# An antibody Fv against the helix and loop of a hotdog fold thioesterase

A lone tryptophan, set in a helix that runs into a charged loop, marked the binding site on this target, a hotdog fold thioesterase from Actinomycetes. The binder was an antibody Fv. All structures and binding outcomes here were computed predictions, not measurements.

Target sequence: MPVAGNTQSLGRLHGGATAAFTEALGSWCALIHASTLDKVCAGVDLNITHHRGATDGLLTGTATPVHLGRTITSHEIVVTDEQGRRICTARITNQLIEPR

Starting Fv: VH: QVQLVQSGAEVKKPGSSVKVSCKASGGSLIDYQISWVRQAPGQGLEWMGRITLYYGYANYAQKFQGRVTITADKSTSTAYMELSSLRSEDTAVYYCARIKLLLNPYYNYQWLDVWGQGTAVTVSS VL: DIQMTQSPSSLSASVGDRVTITCRASQSIRDKLSWYQQKPGKAPKLLIYAADNLESGVPSRFSGSGSGTDFTLTITSLQPEDFATYYCQQSRGGLFTFGQGTKVEIK

Co-folded model of the target and the binder:
């Protein structure tokens, strides 16, 4: 079941580990989709490009679904600073799996 | 804390449709997965379907497939339930309820922790 | 759809009584079951989630047990405020189903 075009700002981060932030955000979005199928998910791929170093201040992650299927999801994540400058761009892929 | 407020009571004629609203507040869009549940007078609870406001797509109970449409307006955090081709048997109180999630990579649990006040719908000629 | 059958459909009891309500699923739902209380004219209220977890603010005289297909709600010392209708609800597969309800009335 593909879902097109929904963009949401989901979280904020004081400087630091943008890769971990993007993975956490994307995994959480995938879990929200998985819940409608009574499933959970596991990360299978993260591609991240760092464009600009983060400084003091809040970072905002915006996740956009690329594909929401019965077995796999894909999200694009953009991290911006307080001035709206793009800090990094990520794509994360999750596999839907049965819960324990 | 999440709160749900529903639109007011309605009286409808057979063959028409009704659209009930459910406005969510006290959370963020990702806290709003909403079920619709109805209860005819003197009868039990009947689950109709659900919607994930963050993504905007819905899932339906088999009984209501084809007659009910559940939608959302993300900008107002409002879910809608529309029931078509109304019959007298559709006279009921219609509730919305928030699906609480307990999720991680290992388990998935869901239950209805916050309920709207209910919307009485009467179908009569 | 997974069917949920409650037993009994109604019962009469006195304050202080131990009350047991059962719920059976048509197929395994593991522990994905919740219990709700409803009083006339009010929305249902959550009591128990994940078969045996007590919701915050619910008195400890309420307890749940079971897994697979057979589940039980127990009230160990019935109080005047416990006269209500009780519903079980399964959440396996993401599509929910309620039992038909059990009305607990004053004797």
């Amino acid at each position: 079941m593909p879902v097109a075009g929904n963009t949401q700002s989901l979280g904020r981060l004081h400087g630091g580990a943008t890769a971990a932030f993007t993975e956490a955000l994307g995994s959480w979005c995938a879990l929200i989709h998985a819940s409608t199928l009574d499933k959970v998910c596991a990360g299978v791929d993260l591609n991240i490009t760092h464009h600009r170093g983060a400084t003091d201040g809040l970072l905002t992650g915006t996740a956009t679904p690329v594909h929401l299927g019965r077995t796999i999801t894909s999200h694009e994540i953009v991290v911006t600073d307080e001035q709206g400058r793009r800090i990094c761009t990520a794509r994360i892929t999750n596999q839907l799996i049965e819960p324990r | 804390q999440v709160q749900l407020v529903q639109s007011g009571a309605e009286v409808k004629k057979p063959g028409s449709s009704v659209k009930v609203s459910c406005k969510a507040s006290g959370g963020s869009l990702i806290d709003y997965q909403i079920s619709w549940v109805r209860q005819a007078p003197g009868q039990g609870l009947e689950w109709m379907g659900r919607i994930t406001l963050y993504y905007g797509y819905a899932n339906y109970a088999q009984k209501f497939q084809g007659r009910v449409t559940i939608t959302a307006d993300k900008s107002t955090s409002t879910a809608y339930m529309e029931l078509s081709s109304l019959r007298s048997e559709d006279t009921a109180v219609y509730y919305c309820a928030r699906i609480k999630l307990l999720l991680n990579p290992y388990y998935n649990y869901q239950w209805l922790d916050v309920w709207g006040q209910g919307t009485a719908v009467t179908v009569s000629s | 759809d997974i069917q949920m059958t409650q037993s009994p459909s109604s019962l009469s009891a006195s304050v202080g009584d131990r009350v047991t309500i059962t719920c059976r699923a048509s197929q395994s739902i593991r522990d994905k079951l919740s219990w709700y209380q409803q009083k006339p004219g009010k929305a249902p209220k959550l009591l128990i989630y994940a078969a045996d977890n007590l919701e915050s603010g619910v008195p400890s005289r309420f307890s749940g047990s079971g897994s697979g297909t057979d589940f039980t709600l127990t009230i160990t010392s019935l109080q005047p405020e416990d006269f209500a209708t009780y519903y079980c609800q399964q959440s396996r597969g993401g599509l929910f189903t309620f039992g038909q309800g059990t009305k607990v009335e004053i004797k």

Numbering is sequential along each chain, without an antibody scheme. Binder residues carry VH or VL, and all others belong to the target. Each variant was built on the incumbent, the best design so far, and compared with it.

In the starting model, CDR-H1 and CDR-H2 lay along the target helix from Trp28 to Thr36. CDR-H3 reached from Leu31 and Ser35 to Lys39 and Arg100, while VL Lys32 and VL Arg92 formed salt bridges with Asp38.

## CDR-H2 and the helix face

With phenylalanine in place of VH Leu29, isoleucine in place of VH Arg50 and arginine in place of VH Tyr55, predicted affinity fell sharply. The tyrosine had rested against Ile32, His33, Pro65 and Leu68 and hydrogen-bonded to His75 and the Cys29 backbone. No reliable complex emerged, so contacts could not apportion the loss.

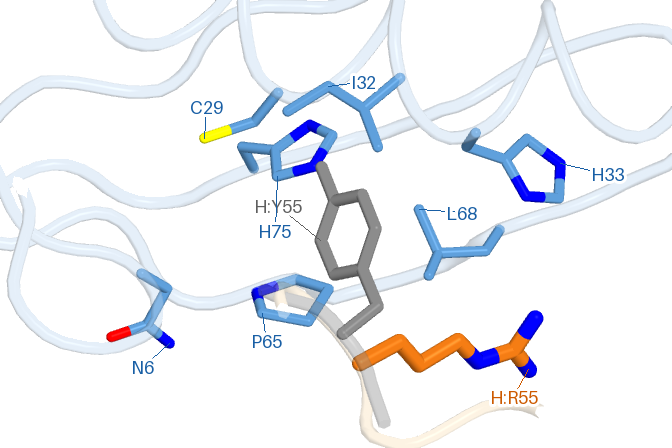
Arginine in place of VH Tyr55 near Ile32, His33 and Leu68, with the old side chain gray, the new one orange and target residues blue. Only one of the repeated predictions is pictured each time, with dashes for its possible hydrogen bonds; the discussion ignores those that don't recur across predictions.

A variant with valine in place of VH Tyr54, leucine in place of VH Asn104 and valine in place of VL Gly93 was expected to bind more weakly than the incumbent. VH Val54, probably too short, lost the tyrosine's contact with Cys29 and its hydrogen bond to the Ala63 backbone. VL Val93 touched Asp38 but lacked glycine's backbone hydrogen bond.

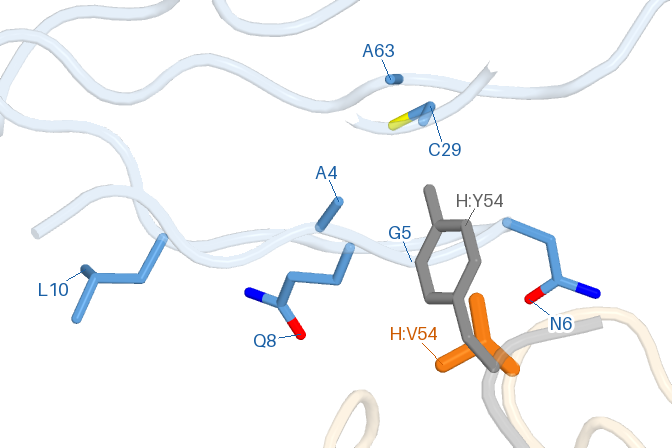
Valine in place of VH Tyr54, with Asn6, Cys29 and Ala63.

Per the model, isoleucine in place of VH Leu29, arginine in place of VH Tyr57 and aspartate in place of VL Gly93 probably impaired recognition. The arginine exchanged contacts with His33 and Thr36 for Leu68, and the isoleucine reached Ala4. VL Asp93 kept the backbone bond to Asp38, but the neighboring negative charges may have repelled each other.

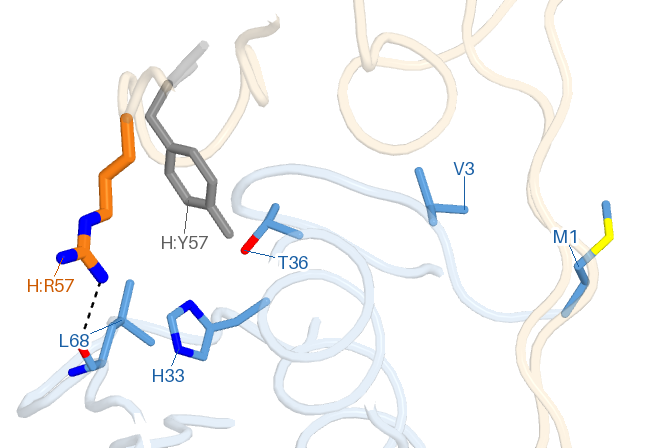
Arginine in place of VH Tyr57, with His33, Thr36 and Leu68.

## CDR-H2 and CDR-H3, from the helix to the target's tail

Isoleucine in place of VH Thr52, phenylalanine in place of VH Leu103 and glycine in place of VH Pro105 weakened predicted binding. The isoleucine gained packing against Ile32 and Thr36, and the phenylalanine traded Ser35 for Val40. However, VH Tyr106 let go of Arg100, suggesting that CDR-H3 had shifted unfavorably.

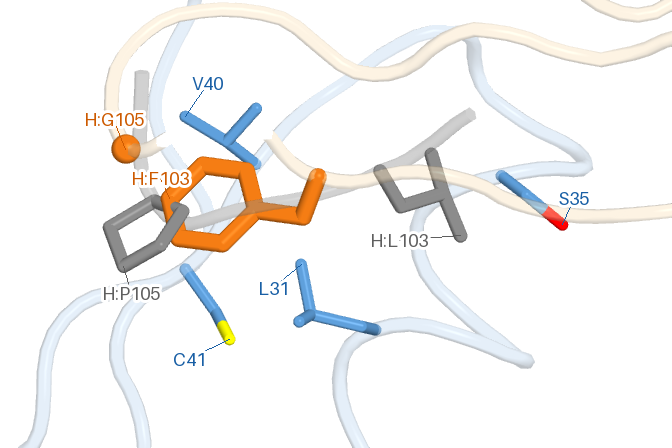
Phenylalanine and glycine in place of VH Leu103 and VH Pro105, with Leu31, Ser35 and Val40.

The modeled complex suggested that asparagine in place of VH Tyr54, leucine in place of VH Tyr55 and aspartate in place of VH Tyr106 loosened binding. The aspartate preserved the Arg100 contacts, whereas both new CDR-H2 residues merely brushed Asn6. Withdrawing both rings from the helix was the likelier cost.

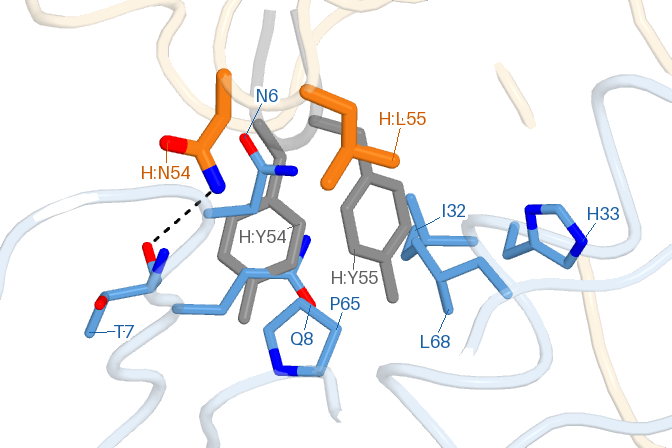
Asparagine and leucine in place of VH Tyr54 and VH Tyr55, with Asn6, Ile32 and Pro65.

With serine in place of VH Tyr54, arginine in place of VH Tyr106 and glycine in place of VL Arg92, computed affinity fell. The serine left Cys29 and bonded to Asn6, the new arginine brought a like charge near Arg100, and the glycine removed a salt bridge to Asp38. A new bridge from VL Arg30 apparently did not compensate.

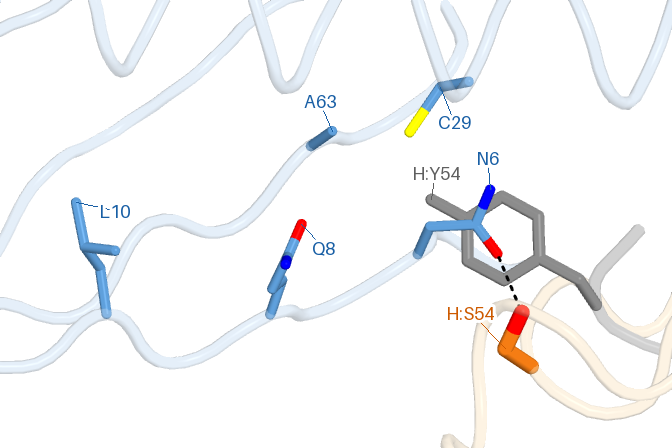
Serine in place of VH Tyr54, with Asn6, Cys29 and Ala63.

A variant carrying phenylalanine in place of both VH Leu29 and VH Tyr55, plus arginine in place of VH Gln110, was expected to bind far more weakly. The mutations removed the tyrosine's hydroxyl and a glutamine that had bonded to the Ser35 backbone. The Fv could not be placed with confidence, leaving the cause unresolved.

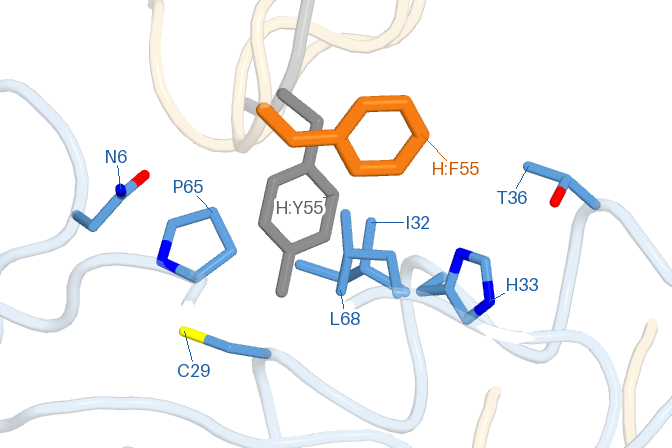
Phenylalanine in place of VH Tyr55, with Cys29, His33 and Pro65.

Per the model, histidine in place of VH Tyr55, arginine in place of VH Tyr57 and threonine in place of VL Ser91 probably left recognition intact. Both new VH residues settled on Leu68, and the threonine still only grazed Asp38. Added packing, VH Arg50 on Thr36 and VH Leu103 on Ile32, may have offset the lost tyrosine contacts. The starting design remained the incumbent.

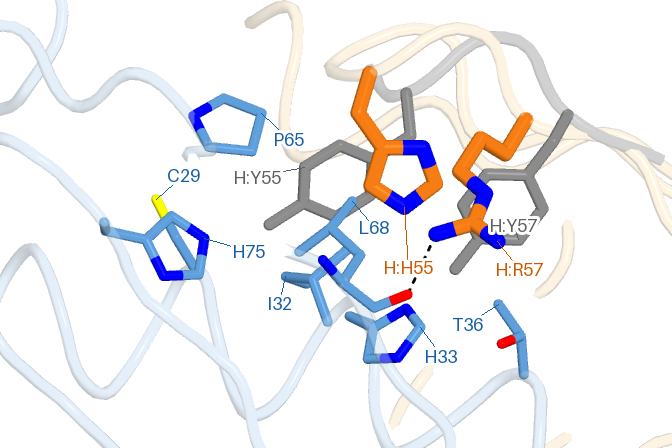
Histidine and arginine in place of VH Tyr55 and VH Tyr57, with His33, Thr36 and Leu68.

Glutamate in place of VH Asp31, aspartate in place of VH Tyr55 and tyrosine in place of VH Pro105 strengthened predicted binding, and all three were carried forward. Where proline had skimmed Val40 and Cys41, the larger tyrosine lay against Ser27 and Leu31, a possible source of the gain. VH Asp55 retained only Leu68, while VH Tyr57 gained packing on His33 and Leu68. The glutamate made no lasting contact.

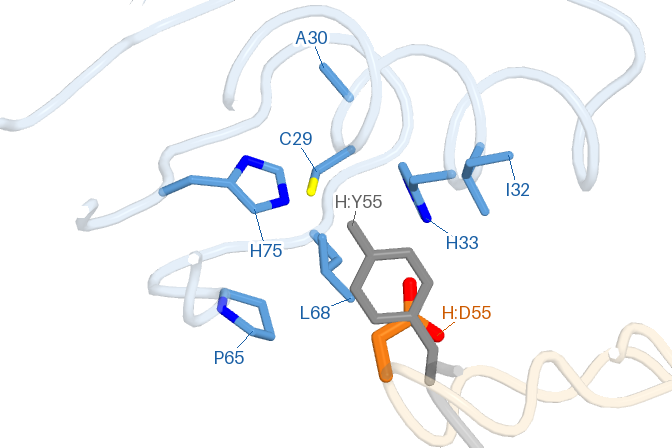
Aspartate in place of VH Tyr55, with His33, Pro65 and Leu68.

The modeled complex suggested that valine in place of VH Thr52, phenylalanine in place of VH Tyr54 and serine in place of VH Asp55 tightened binding, making this variant the incumbent. Valine and phenylalanine both met Ile32, and the ring stayed on Cys29. Covering this nonpolar patch plausibly helped, since the serine scarcely reached Pro65 and Leu68.

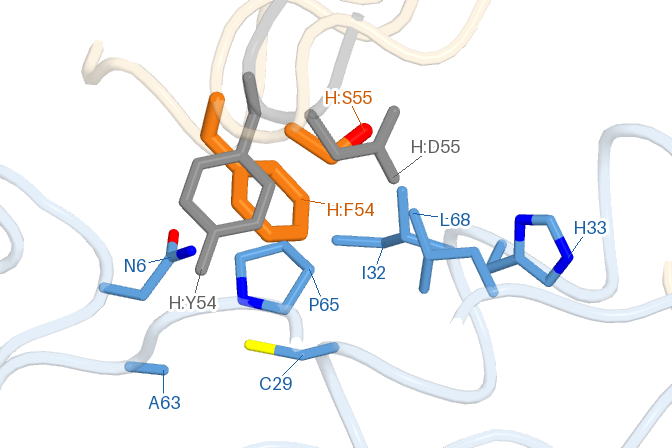
Phenylalanine and serine in place of VH Tyr54 and VH Asp55, with Cys29, Ile32 and Pro65.

## The helix flank and the Asp38 loop

With phenylalanine in place of VH Ile30, asparagine in place of VH Arg50 and valine in place of VH Asn104, predicted affinity fell steeply. Phenylalanine touched Trp28 and Ile32, as isoleucine had. The shorter asparagine lost the arginine's contact with Thr36, and VH Leu103 and VH Asn108 slipped off Ser35, perhaps reflecting poorer seating at the helix end.

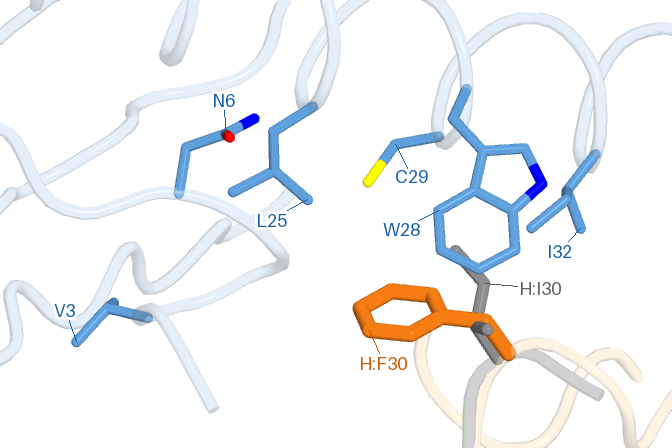
Phenylalanine in place of VH Ile30, with Trp28, Cys29 and Ile32.

A variant with proline in place of VH Ser55, alanine in place of VH Leu101 and histidine in place of VH Tyr105 was expected to bind much more weakly. Proline met Pro65, alanine fell short of the target, and histidine gave up Ser27 while bonding to the Cys41 backbone. The damage may have been indirect, as VH Gln33 lost its bond to Ser35 and VH Arg50 its packing on Thr36.

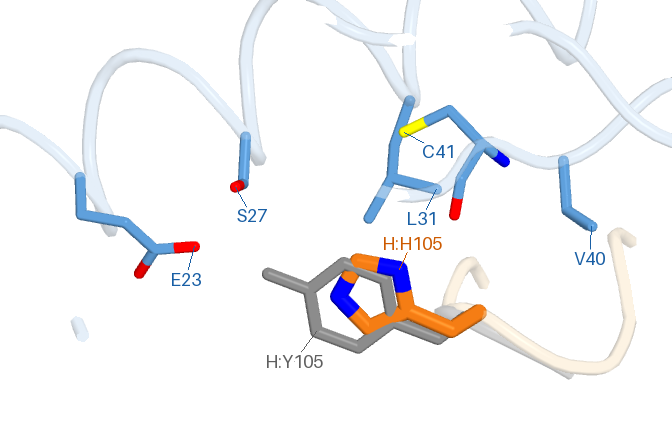
Histidine in place of VH Tyr105, with Ser27, Leu31 and Cys41.

Per the model, tyrosine in place of VH Leu29, proline in place of VH Tyr105 and isoleucine in place of VL Leu95 probably left recognition unchanged, and the incumbent stood. Proline surrendered the hydrogen bond and packing at Ser27, while the other two positions stayed clear of the target. VH Tyr105 therefore seemed dispensable in this setting.

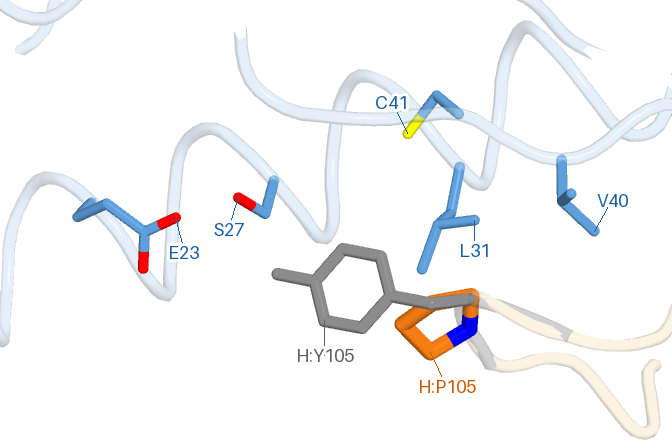
Proline in place of VH Tyr105, with Ser27, Val40 and Cys41.

Asparagine in place of VH Tyr107, tryptophan in place of VH Gln110 and glutamate in place of VL Gly93 greatly weakened computed binding. The asparagine stayed peripheral. Tryptophan lay against Ser35 and Asp38 without glutamine's hydrogen bond, and glutamate put negative charge near Asp38. Either could have disturbed this polar corner.

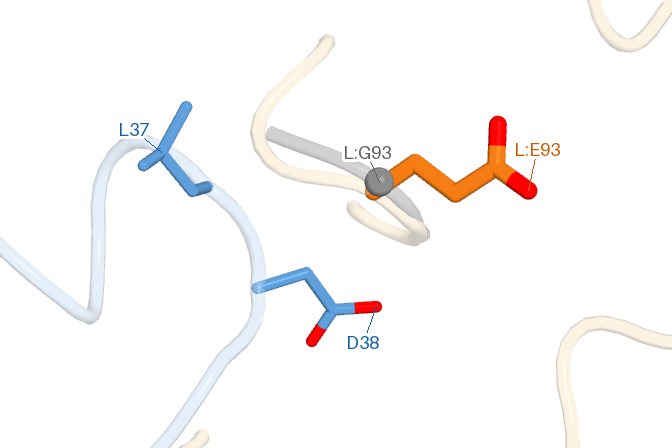
Glutamate in place of VL Gly93, with Leu37 and Asp38.

## The VH loops around Ile32, Thr36 and Val40

Modeling suggested that glutamine in place of VH Arg50, phenylalanine in place of VH Val52 and alanine in place of VL Ser91 loosened binding severely. Arginine and valine had rested on Thr36 and Ile32, respectively. A ring might have crowded that space, but there was no trustworthy structure to check.

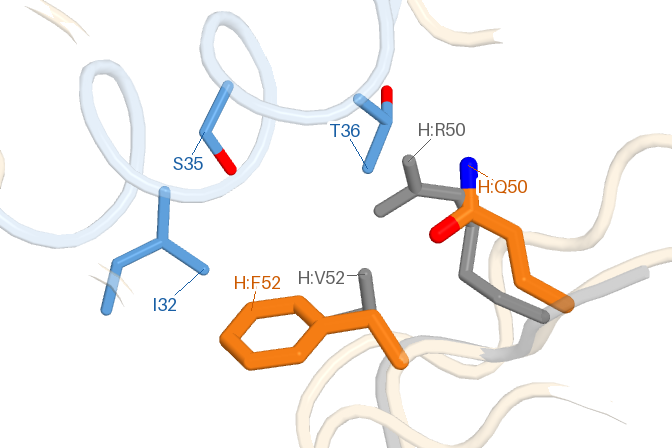
Glutamine and phenylalanine in place of VH Arg50 and VH Val52, with Ile32, Ser35 and Thr36.

With threonine in place of VH Arg50, methionine in place of VH Asn104 and proline in place of VH Tyr105, predicted affinity dropped far below the incumbent's. The arginine's Thr36 contact vanished, as did the bond from VH Gln33 to Ser35 and the bridge from VL Arg92 to Asp38. Because this proline had been tolerated earlier, suspicion fell on the other two mutations.

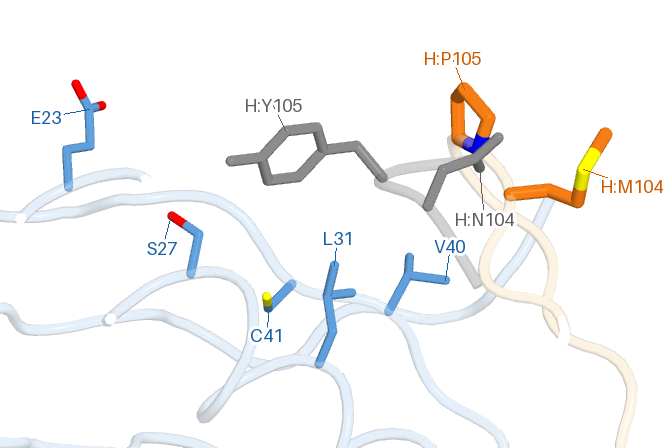
Methionine and proline in place of VH Asn104 and VH Tyr105, with Ser27, Leu31 and Val40.

A variant with aspartate in place of VH Phe54 and arginine in place of both VH Tyr105 and VH Asn108 was expected to bind far more weakly. The aspartate abandoned Cys29 and Ile32, presumably because a carboxylate is costly to bury against nonpolar side chains. VH Arg105 found no stable partner, and although VH Arg108 kept the Lys39 backbone bond, VL Arg92 lost its salt bridge.

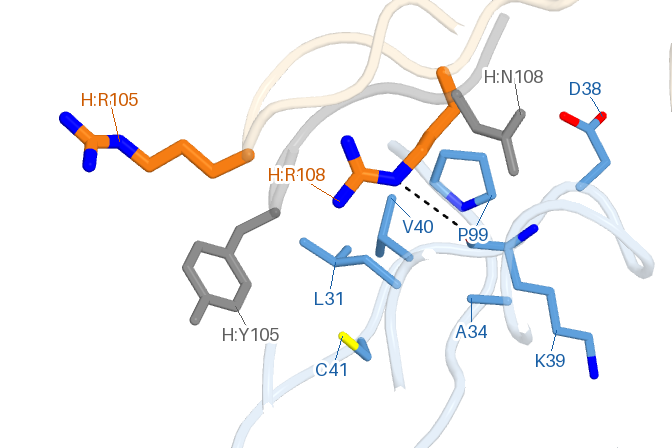
Arginines in place of VH Tyr105 and VH Asn108, with Asp38, Lys39 and Val40.

Per the model, leucine in place of VH Tyr32, threonine in place of VH Val52 and tyrosine in place of VH Phe54 probably enhanced recognition, and all three were kept. The restored tyrosine held Cys29 and Ile32, added Asn6 and Pro65, and hydrogen-bonded to the Cys29 backbone. Nearby, VH Glu31 gained packing and a hydrogen bond with Trp28. Threonine only grazed the helix, and leucine had no persistent contact, though it may have repositioned CDR-H1.

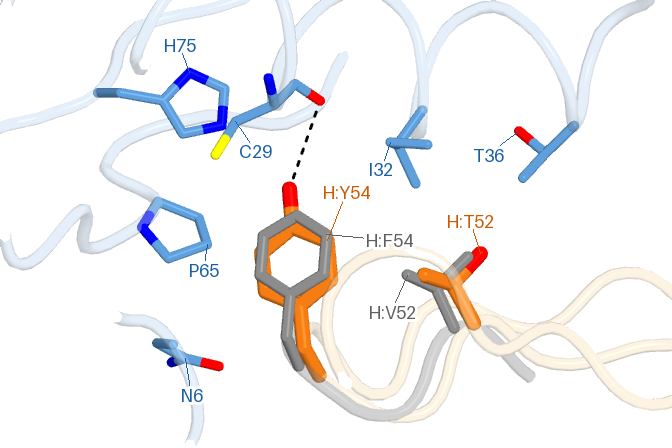
Threonine and tyrosine in place of VH Val52 and VH Phe54, with Cys29, Ile32 and Pro65.

## The whole interface

That last variant was the best overall, with a confidently modeled interface and far better predicted binding than the start. Its net changes were VH Glu31, VH Leu32, VH Ser55 and VH Tyr105.

Final Fv: VH: QVQLVQSGAEVKKPGSSVKVSCKASGGSLIELQISWVRQAPGQGLEWMGRITLYSGYANYAQKFQGRVTITADKSTSTAYMELSSLRSEDTAVYYCARIKLLLNYYYNYQWLDVWGQGTAVTVSS VL: DIQMTQSPSSLSASVGDRVTITCRASQSIRDKLSWYQQKPGKAPKLLIYAADNLESGVPSRFSGSGSGTDFTLTITSLQPEDFATYYCQQSRGGLFTFGQGTKVEIK

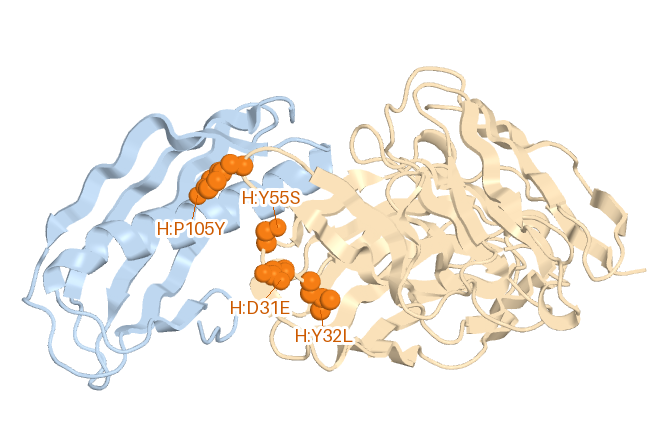
The final complex, with the target pale blue, the binder pale orange and side chains that differ from the start as orange spheres.

No mutation was tested alone, so the lessons are inferences. The predictions favored an aromatic ring at VH 54 over Cys29 and Ile32, supported along the helix by nonpolar VH Ile30 and VH Leu103 and aromatic VH Tyr57. VH 55 could be small and polar, and a ring at VH 105 appeared optional.

The favored design also supplied hydrogen-bonding side chains: VH Glu31 for Trp28, VH Gln33 and VH Gln110 for Ser35, and VH Asn108 for the Lys39 backbone. VH Tyr106 and VL Arg30 held Arg100, while positive VL Lys32 and VL Arg92, with the VL Gly93 backbone, surrounded Asp38.

The predictions disfavored variants with nonaromatic residues at VH 54, bulky ones at VH 110, or acidic or branched ones at VL 93. Every variant that replaced VH Arg50 fared far worse, so they also favored keeping that arginine, although its modest contacts did not explain why.